Designing a minibinder against a MobB domain-containing protein

The target is a molybdopterin-guanine dinucleotide biosynthesis protein B (MobB) domain-containing protein from Sutterellaceae, and the sequence used may be a single domain of it. The binding site is made mostly of loops, with short helical stretches beside them.

Target sequence: MFLFGITGYSGSGKTTLNEKVVECLRALGYSVSCVKDAHHQVDLDTPGKDTYRYRVSGAEQVILRTPDRWALMEETPEGRKPLSEILRAMKPVDFVLLEGFKDDGDFPRIEVSRGPHKEAPLWTKRGDIVAVASDTPEGIPPGMSWLNLNEPRQVADFIVSLRDSWMKEKDNVKE

Starting minibinder, 76 residues: NEEEEEIEEELKEAAEEFVEEIFEEMKKNGEKSYSFRKALKLARAKAKALGYSEKSKVIFFRFFFAEYFRKEKENQ

The predicted pose of the binder on its target:
């Protein structure tokens, strides 16, 4: 699985780009899954439903199975499940889009930016930003790749090129 | 300003030199490519050994990945 992040400040348009990039990768014939890191406590179930009632009664895991999908919720009162454990439990796919995970740094990220912003760009603060997707190339520093935010296929093609470059880590053990 | 530009050029040159070292090591060991994780780990270790500040590390990584991708494309 190739891991990549599409990140940016609130209001940057990253969610719209994320959705379109998934669509583009699927249209190119790749399998794609997404993982989102949420900083707030979030209830994934609906109050009054059976799964909610099981969870609030103290169930450590609740599974809902339907004819065309299933879901597992696991309570983690001692801390967040490590990203490596989450990834190990996933079905193999060609690409995994990671949203958030700012404290996990072992994958390349694309920063989405739309117009001037009051805070300094993330690429000034992070060493894992490999490209910036924005409306125009203005303000993109030397050595940073620019991608057109309004051309999601260009972004998808860039992500595919990263995958082609980086997948071959295991070829050199024991010559 | 002029001092910042000089520092950035020094970081760019250091990054490009280090990428050359990495590609020579890959050739010597018969390796085809590195993972992003391995390349980033090597760049982090180099920046630490050179004593870079957090600001300098980010600039160094930017030029490191730019040069790495350029060298990769040349070898295709």
């Amino acid at each position: 699985m190739f891991l990549f992040g599409i990140t940016g400040y609130s209001g940057s348009g990253k969610t719209t780009l994320n959705e379109k990039v998934v669509e583009c990768l699927r249209a190119l014939g790749y399998s794609v899954s997404c993982v989102k890191d949420a900083h707030h406590q979030v209830d994934l179930d609906t109050p009054g439903k059976d799964t909610y009632r099981y969870r609030v009664s103290g169930a450590e895991q609740v599974i809902l199975r339907t004819p065309d999908r299933w879901a597992l919720m696991e309570e983690t009162p001692e801390g967040r499940k490590p990203l490596s454990e989450i990834l190990r439990a996933m079905k193999p796919v060609d690409f995994v889009l990671l949203e958030g995970f700012k404290d996990d740094g072992d994958f390349p990220r694309i920063e989405v930016s739309r117009g001037p912003h009051k805070e300094a760009p993330l690429w000034t603060k992070r060493g894992d930003i490999v490209a910036v997707a924005s409306d125009t190339p203005e303000g993109i520093p030397p050595g940073m790749s620019w991608l057109n935010l309004n051309e999601p296929r260009q972004v998808a093609d860039f992500i595919v090129s990263l995958r082609d470059s980086w997948m071959k880590e295991k070829d050199n053990v024991k010559e | 300003n002029e001092e910042e530009e000089e520092i950035e050029e020094e970081l760019k040159e250091a990054a490009e030199e280090f990428v050359e070292e990495i590609f020579e090591e890959m050739k010597k060991n018969g390796e085809k490519s590195y993972s992003f994780r391995k390349a980033l780990k090597l760049a982090r270790a180099k920046a630490k050994a050179l004593g870079y500040s957090e600001k300098s590390k980010v600039i160094f990584f930017r030029f490191f990945f730019a040069e790495y991708f350029r060298k990769e494309k040349e070898n295709q």

All structures and binding outcomes here are computed rather than measured. At the start, the binder's helix 2 meets the target loop at D106 to P108. Its helix 3 lies against target T124 to G127, P141 to M144, and the region around W166. Each trial changes the baseline, meaning the best design so far, and is compared with it.

1. According to the prediction, V to L at position 58 with R to D at position 62 makes the binder worse at holding the target. In the baseline's helix 3, V58 rests on target T124, K125 and R126, while R62 lies along P141, G143 and M144 and hydrogen bonds to the P142 backbone. The variant has no reliable placement, but aspartate is short and cannot donate that bond, which may contribute. The baseline stays.

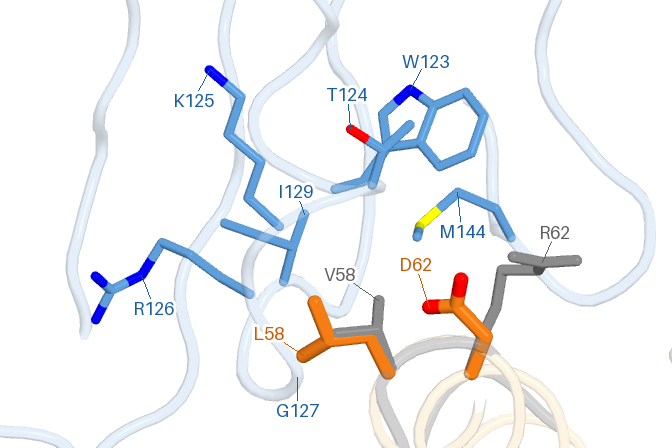
V to L at 58 and R to D at 62, overlaid on the baseline pose near target T124 to G127 and M144, with old side chains gray, new ones orange and target residues blue. Throughout, dashed lines are the polar contacts of just the one model drawn; the description keeps to bonds found in a majority of the models.

2. For the variant with Y to L at position 34, F to E at position 36 and V to S at position 58, the interface is predicted to bind worse. Binder F36, in helix 2, nestles among target D106, F107, P108, V130 and W166, whereas loop residue Y34 only grazes W166. The new contacts are uncertain. A carboxylate would plausibly suit this largely nonpolar patch poorly, especially beside D106, but its effect is not isolated. None is kept.

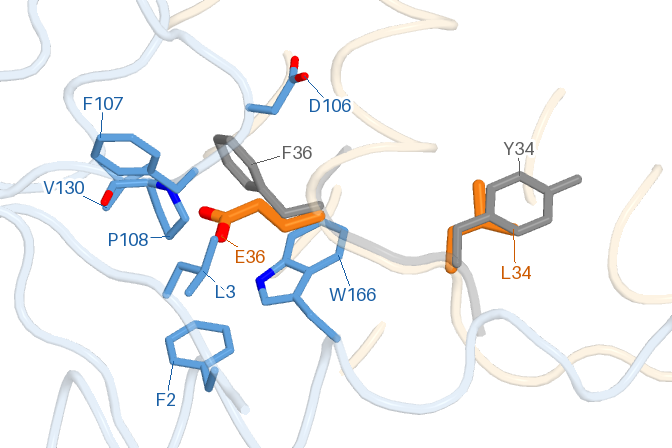
F to E at 36 and Y to L at 34, overlaid on the baseline pose near target D106, F107, P108, V130 and W166.

3. Given E to R at position 31 and L to M at position 40, predicted binding rises. Binder E31, in a loop, has no steady contact, and R31 just brushes target K170. In helix 2, L40 hardly reaches target G127, while the flexible M40 settles against D106 and D128. Binder S35 stops packing against target E169. Either substitution could supply the gain, and both enter the baseline.

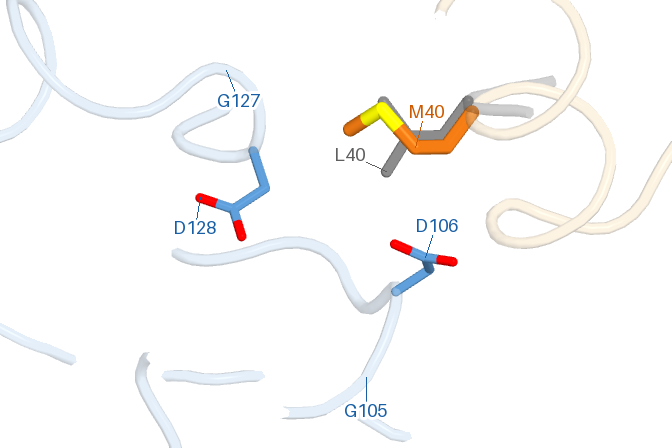
L to M at 40, with target G105, D106, G127 and D128.

4. With S to L at position 33 and R to D at position 62, the binder is modelled as binding far more loosely. Binder S33, in the loop before helix 2, hydrogen bonds to the backbone of target S165, as R62 does to that of P142. Neither new side chain can donate such a bond, which may explain why no dependable complex emerges. Both are discarded.

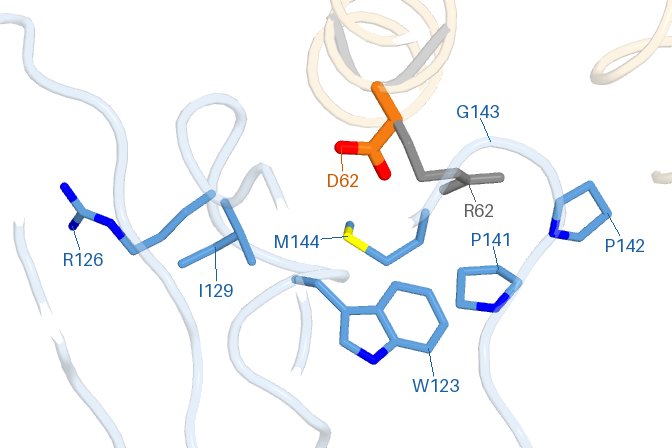
R to D at 62, overlaid on the baseline pose near target W123, R126 and P141 to M144.

5. If the binder is given S to H at position 33 and R to W at position 62, it is expected to bind far worse. The same backbone bonds are at stake, and the variant's position is unresolved. Both new rings can donate hydrogen bonds, so shape and reach may matter as well as having a donor. The baseline is unchanged.

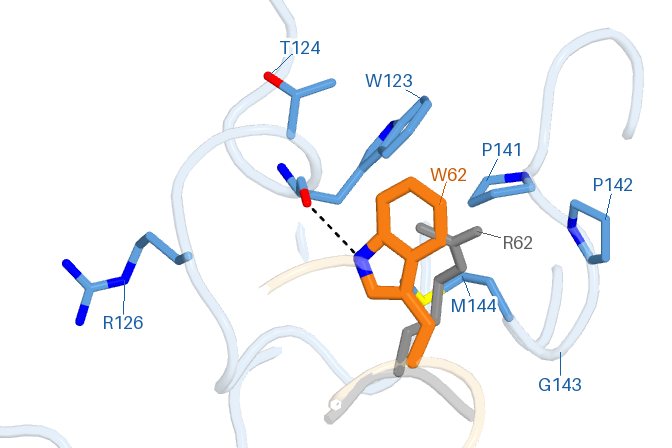
R to W at 62, with target W123, T124, R126 and P141 to M144.

6. F to A at position 65 is expected to weaken the complex greatly. Binder F65, in helix 3, leans on target W166, and with alanine the binder cannot be placed reliably. This single substitution shows that the position matters, probably because a methyl group leaves empty the space the ring fills. F65 stays in the baseline.

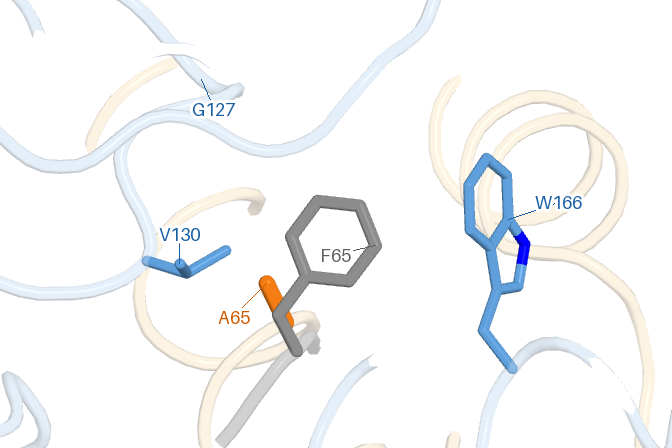
F to A at 65, with target G127, V130 and W166.

7. According to the prediction, Y to V at position 34, F to M at position 36 and Y to M at position 68 make the binder far worse at holding the target. All three original rings reach target W166, Y34 only faintly and Y68 from helix 3. Losing so much aromatic surface is a plausible cause, though there is no trustworthy pose to confirm it. The substitutions are dropped.

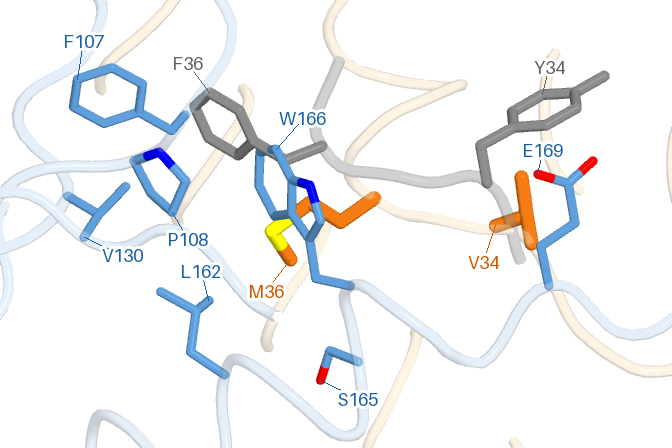
F to M at 36 and Y to V at 34, with target F107, P108, V130, S165 and W166.

8. For the variant with F to Y at position 36 and V to Q at position 58, the computed interface binds far worse. Each adds a polar group where a nonpolar side chain packs, F36 by target F107 and P108, and V58 by T124 to R126. Crowding or burial of these groups may be costly, but the new contacts are unknown. Neither is kept.

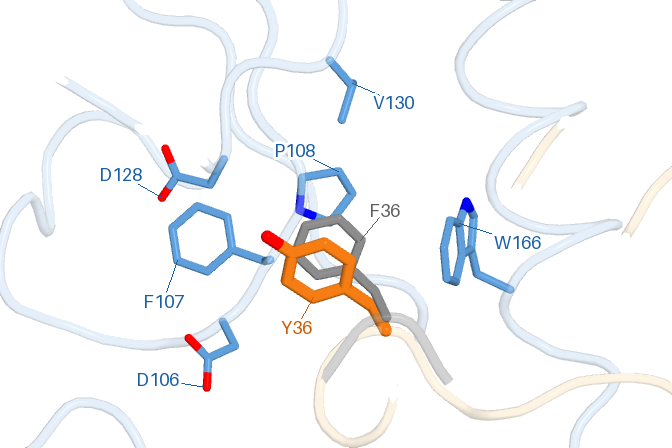
F to Y at 36, overlaid on the baseline pose near target D106 to P108, D128 and W166.

9. Given S to Q at position 33, predicted binding stays about level. The longer side chain trades the bond to the target's S165 backbone for bonds to the D164 and M167 backbones, and lies against W166 and M167. Binder S35 also gains contact with M167. The added contacts bring no clear benefit, so the baseline keeps S33.

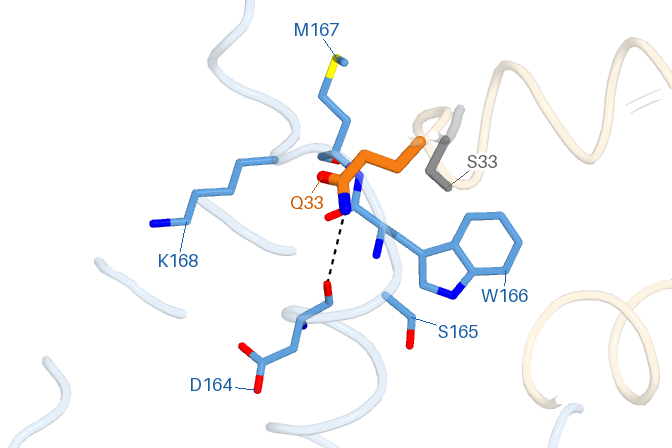
S to Q at 33, with target D164 to K168.

10. With S to T at position 33 and M to L at position 40, the binder is predicted to bind far more loosely, and it has no settled pose. Restoring leucine may forfeit methionine's packing against target D106 and D128. Threonine retains a hydroxyl like the one that bonds to target S165, but adds a branch. The contacts do not explain so large a loss from such conservative changes. The baseline stands.

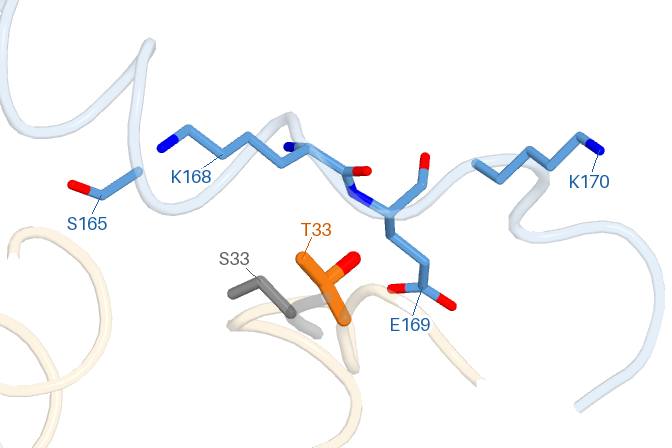
S to T at 33, overlaid on the baseline pose near target S165 and K168 to K170.

11. If the binder is given Y to N at position 34, F to S at position 61 and Y to V at position 68, it is expected to bind worse. N34 and V68 both touch target W166, and S61 in helix 3 keeps the contact with G127. However, binder S33 loses its backbone bond, and F36 loses target D128 and W166. New contacts from binder F36, R37 and E72 to target M167, E175 and W166, respectively, apparently do not compensate. None is carried forward.

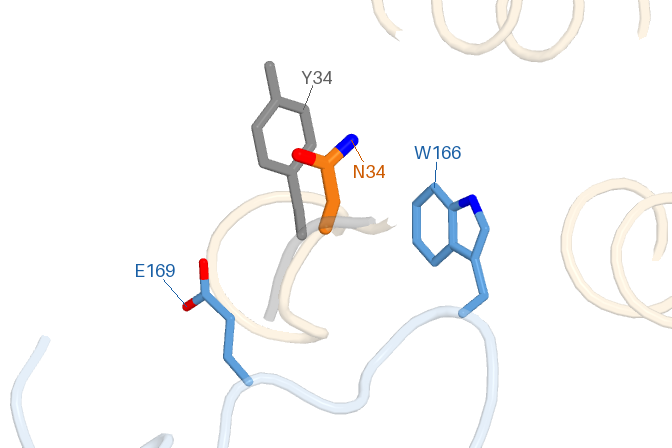
Y to N at 34, with target W166 and E169.

12. Y to A at position 34, R to E at position 44 and A to E at position 66 are together expected to weaken the complex greatly. Binder R44, in helix 2, forms a salt bridge with target D106, and A66, in helix 3, sits against G143. Glutamate could repel the first partner and crowd the second, although no reliable structure shows this. All three are discarded.

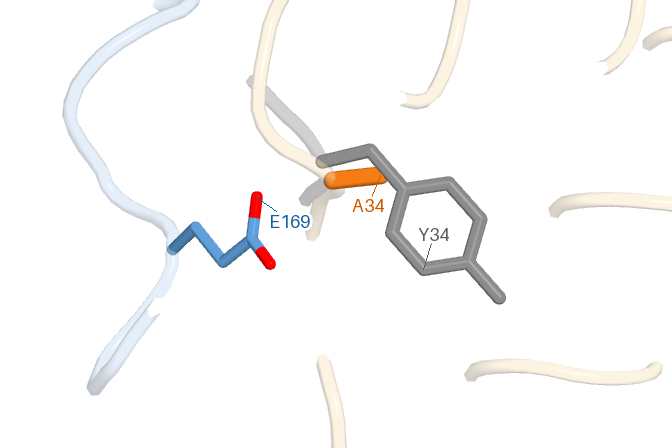
Y to A at 34, overlaid on the baseline pose near target E169.

13. According to the prediction, F to H at position 65 makes the binder far better at holding the target. H65 preserves the contact with target W166, adds V130, and hydrogen bonds to the backbones of G127 and I129. Binder F36 gains target V130, while M40 loses D128. Taken with the alanine result, this suggests that the site favors a ring that both fills the space and pairs with nearby backbone groups. H65 joins the baseline.

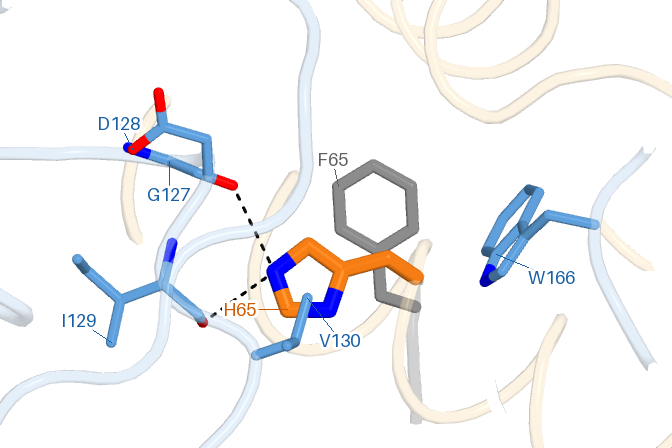
F to H at 65, with target G127 to V130 and W166.

14. For the variant with N to E at position 29, S to T at position 33 and F to L at position 69, the interface is predicted to bind better. Position 29, in helix 1, has no steady contact either way, and T33 keeps the bond to target S165. In helix 3, F69 touches target F158, S161, L162 and S165, whereas L69 rests on the hydrophobic L162 and W166. Binder E72 gains a hydrogen bond to S165 and R62 gains packing against G143, but F36 loses V130 and H65 its bond to I129. Leucine may fit better, though its share cannot be separated. All three are adopted, so threonine at 33, part of the loss in trial 10, is tolerated in this setting.

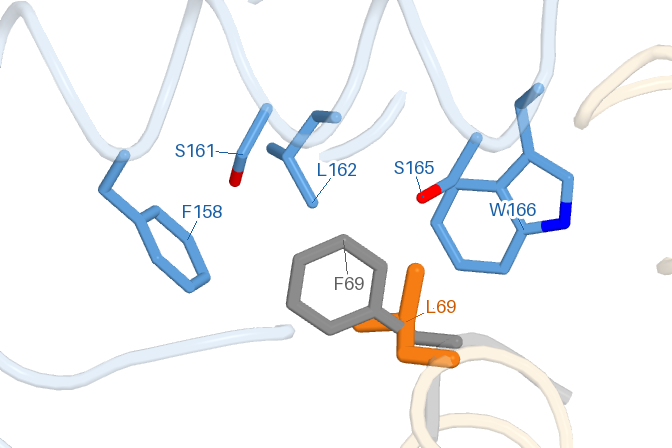
F to L at 69, with target F158, S161, L162, S165 and W166.

15. Given K to M at position 32 and S to V at position 35, computed binding drops sharply. In the binder's loop, K32 has no steady contact and S35 only skims target W166 to K168. These sparse contacts do not explain the drop, and the variant cannot be placed with confidence. The nonpolar replacements might disturb the loop's shape. Neither is kept.

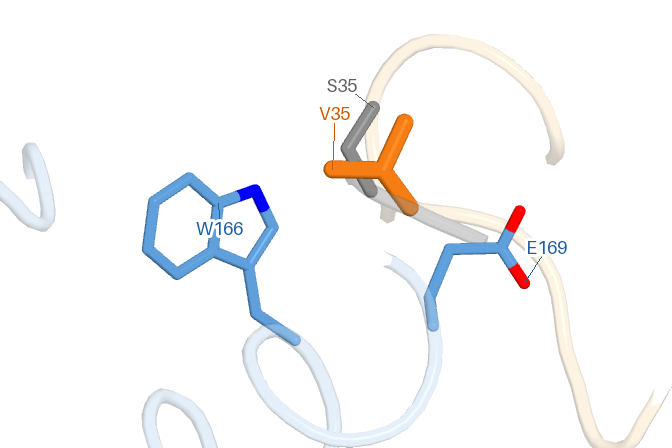
S to V at 35, with target W166 and E169.

16. With F to Y at position 64 and E to V at position 72, the binder is modelled as binding more tightly. Both lie in helix 3, where position 64 has no steady contact before or after. V72 stays against target S165 without glutamate's hydrogen bond. Binder Y68 now touches S165 and bonds to its backbone, while T33 moves its bond to the M167 backbone. The gain may therefore be indirect. Both enter the baseline.

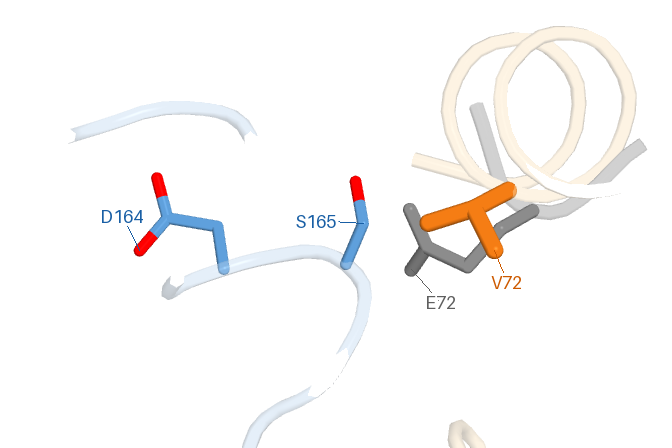
E to V at 72, with target D164 and S165.

17. If the binder is given F to L at position 36 and R to G at position 44, it is expected to bind far worse. No convincing pose results. Leucine offers less surface than the ring lying among target D106 to P108, D128 and W166. Glycine removes the salt bridge to D106 and may loosen helix 2. Either could be responsible, and the baseline stays.

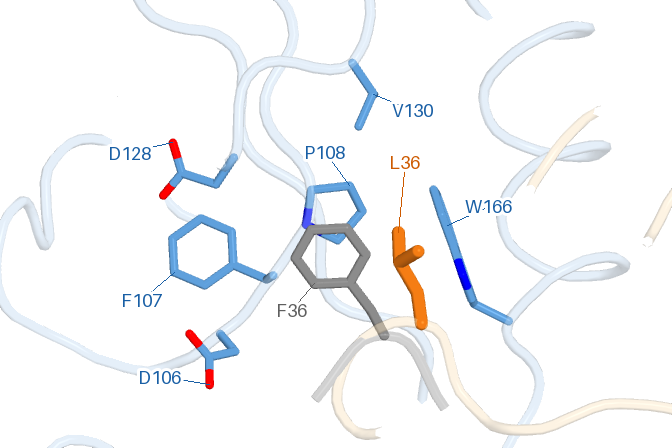
F to L at 36, overlaid on the baseline pose near target D106 to P108, D128 and W166.

18. R to Q at position 62 is expected to weaken the complex. Q62 still touches target G143 and M144, but loses P141 and bonds to the backbone of W123 instead of P142. Farther off, binder K32 and T33 lose their backbone bonds to target E169, T33 switches from M167 back to S165, and F36 regains V130. Arginine's longer reach seems to suit this site better, and R62 is retained.

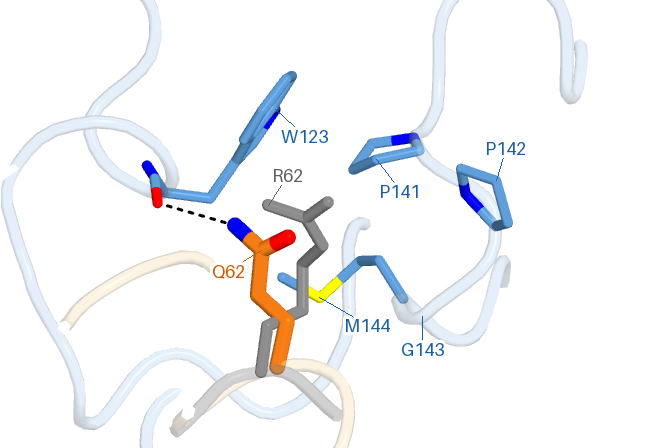
R to Q at 62, with target W123 and P141 to M144.

The best design is the baseline set in trial 16, which is predicted to bind far better than the start, with a confidently modelled interface. It carries E29, R31, T33, M40, Y64, H65, L69 and V72.

Final sequence: NEEEEEIEEELKEAAEEFVEEIFEEMKKEGRKTYSFRKAMKLARAKAKALGYSEKSKVIFFRFYHAEYLRKVKENQ

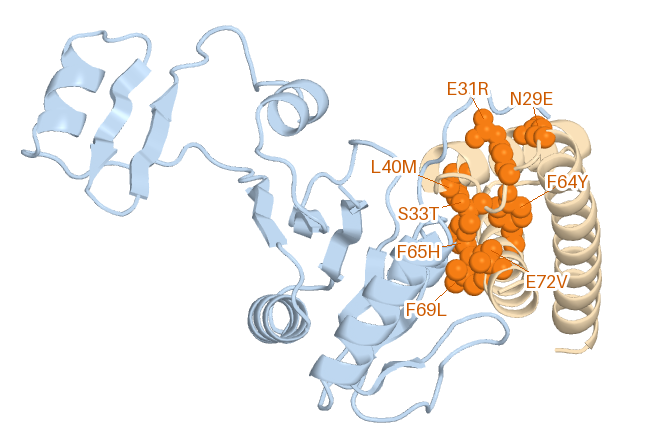
The final complex, with the target pale blue, the binder pale orange and side chains that differ from the start as orange spheres.

Against this target, the predictions favor close packing combined with hydrogen bonds to the target's backbone. The clearest evidence is in helix 3. Position 65 favors histidine, a polar ring that bonds to target G127, over phenylalanine or alanine. Position 62 favors arginine, a long donor that reaches target P142.

The remaining preferences rest largely on combined substitutions and are less certain. In helix 2, they are phenylalanine at 36 by target F107, P108 and W166, arginine at 44 opposite D106, and methionine at 40, although M40 is not among the final contacts. Along helix 3, they are nonpolar V58 and F61, a small A66, and Y68, L69 and V72 around target L162 to W166. The binder's loop accepts a polar side chain at 33 that can bond to the target's backbone. The predictions disfavor acidic residues at 36, 44, 62 or 66, stripping the rings around target W166, and making loop positions 32 and 35 nonpolar together.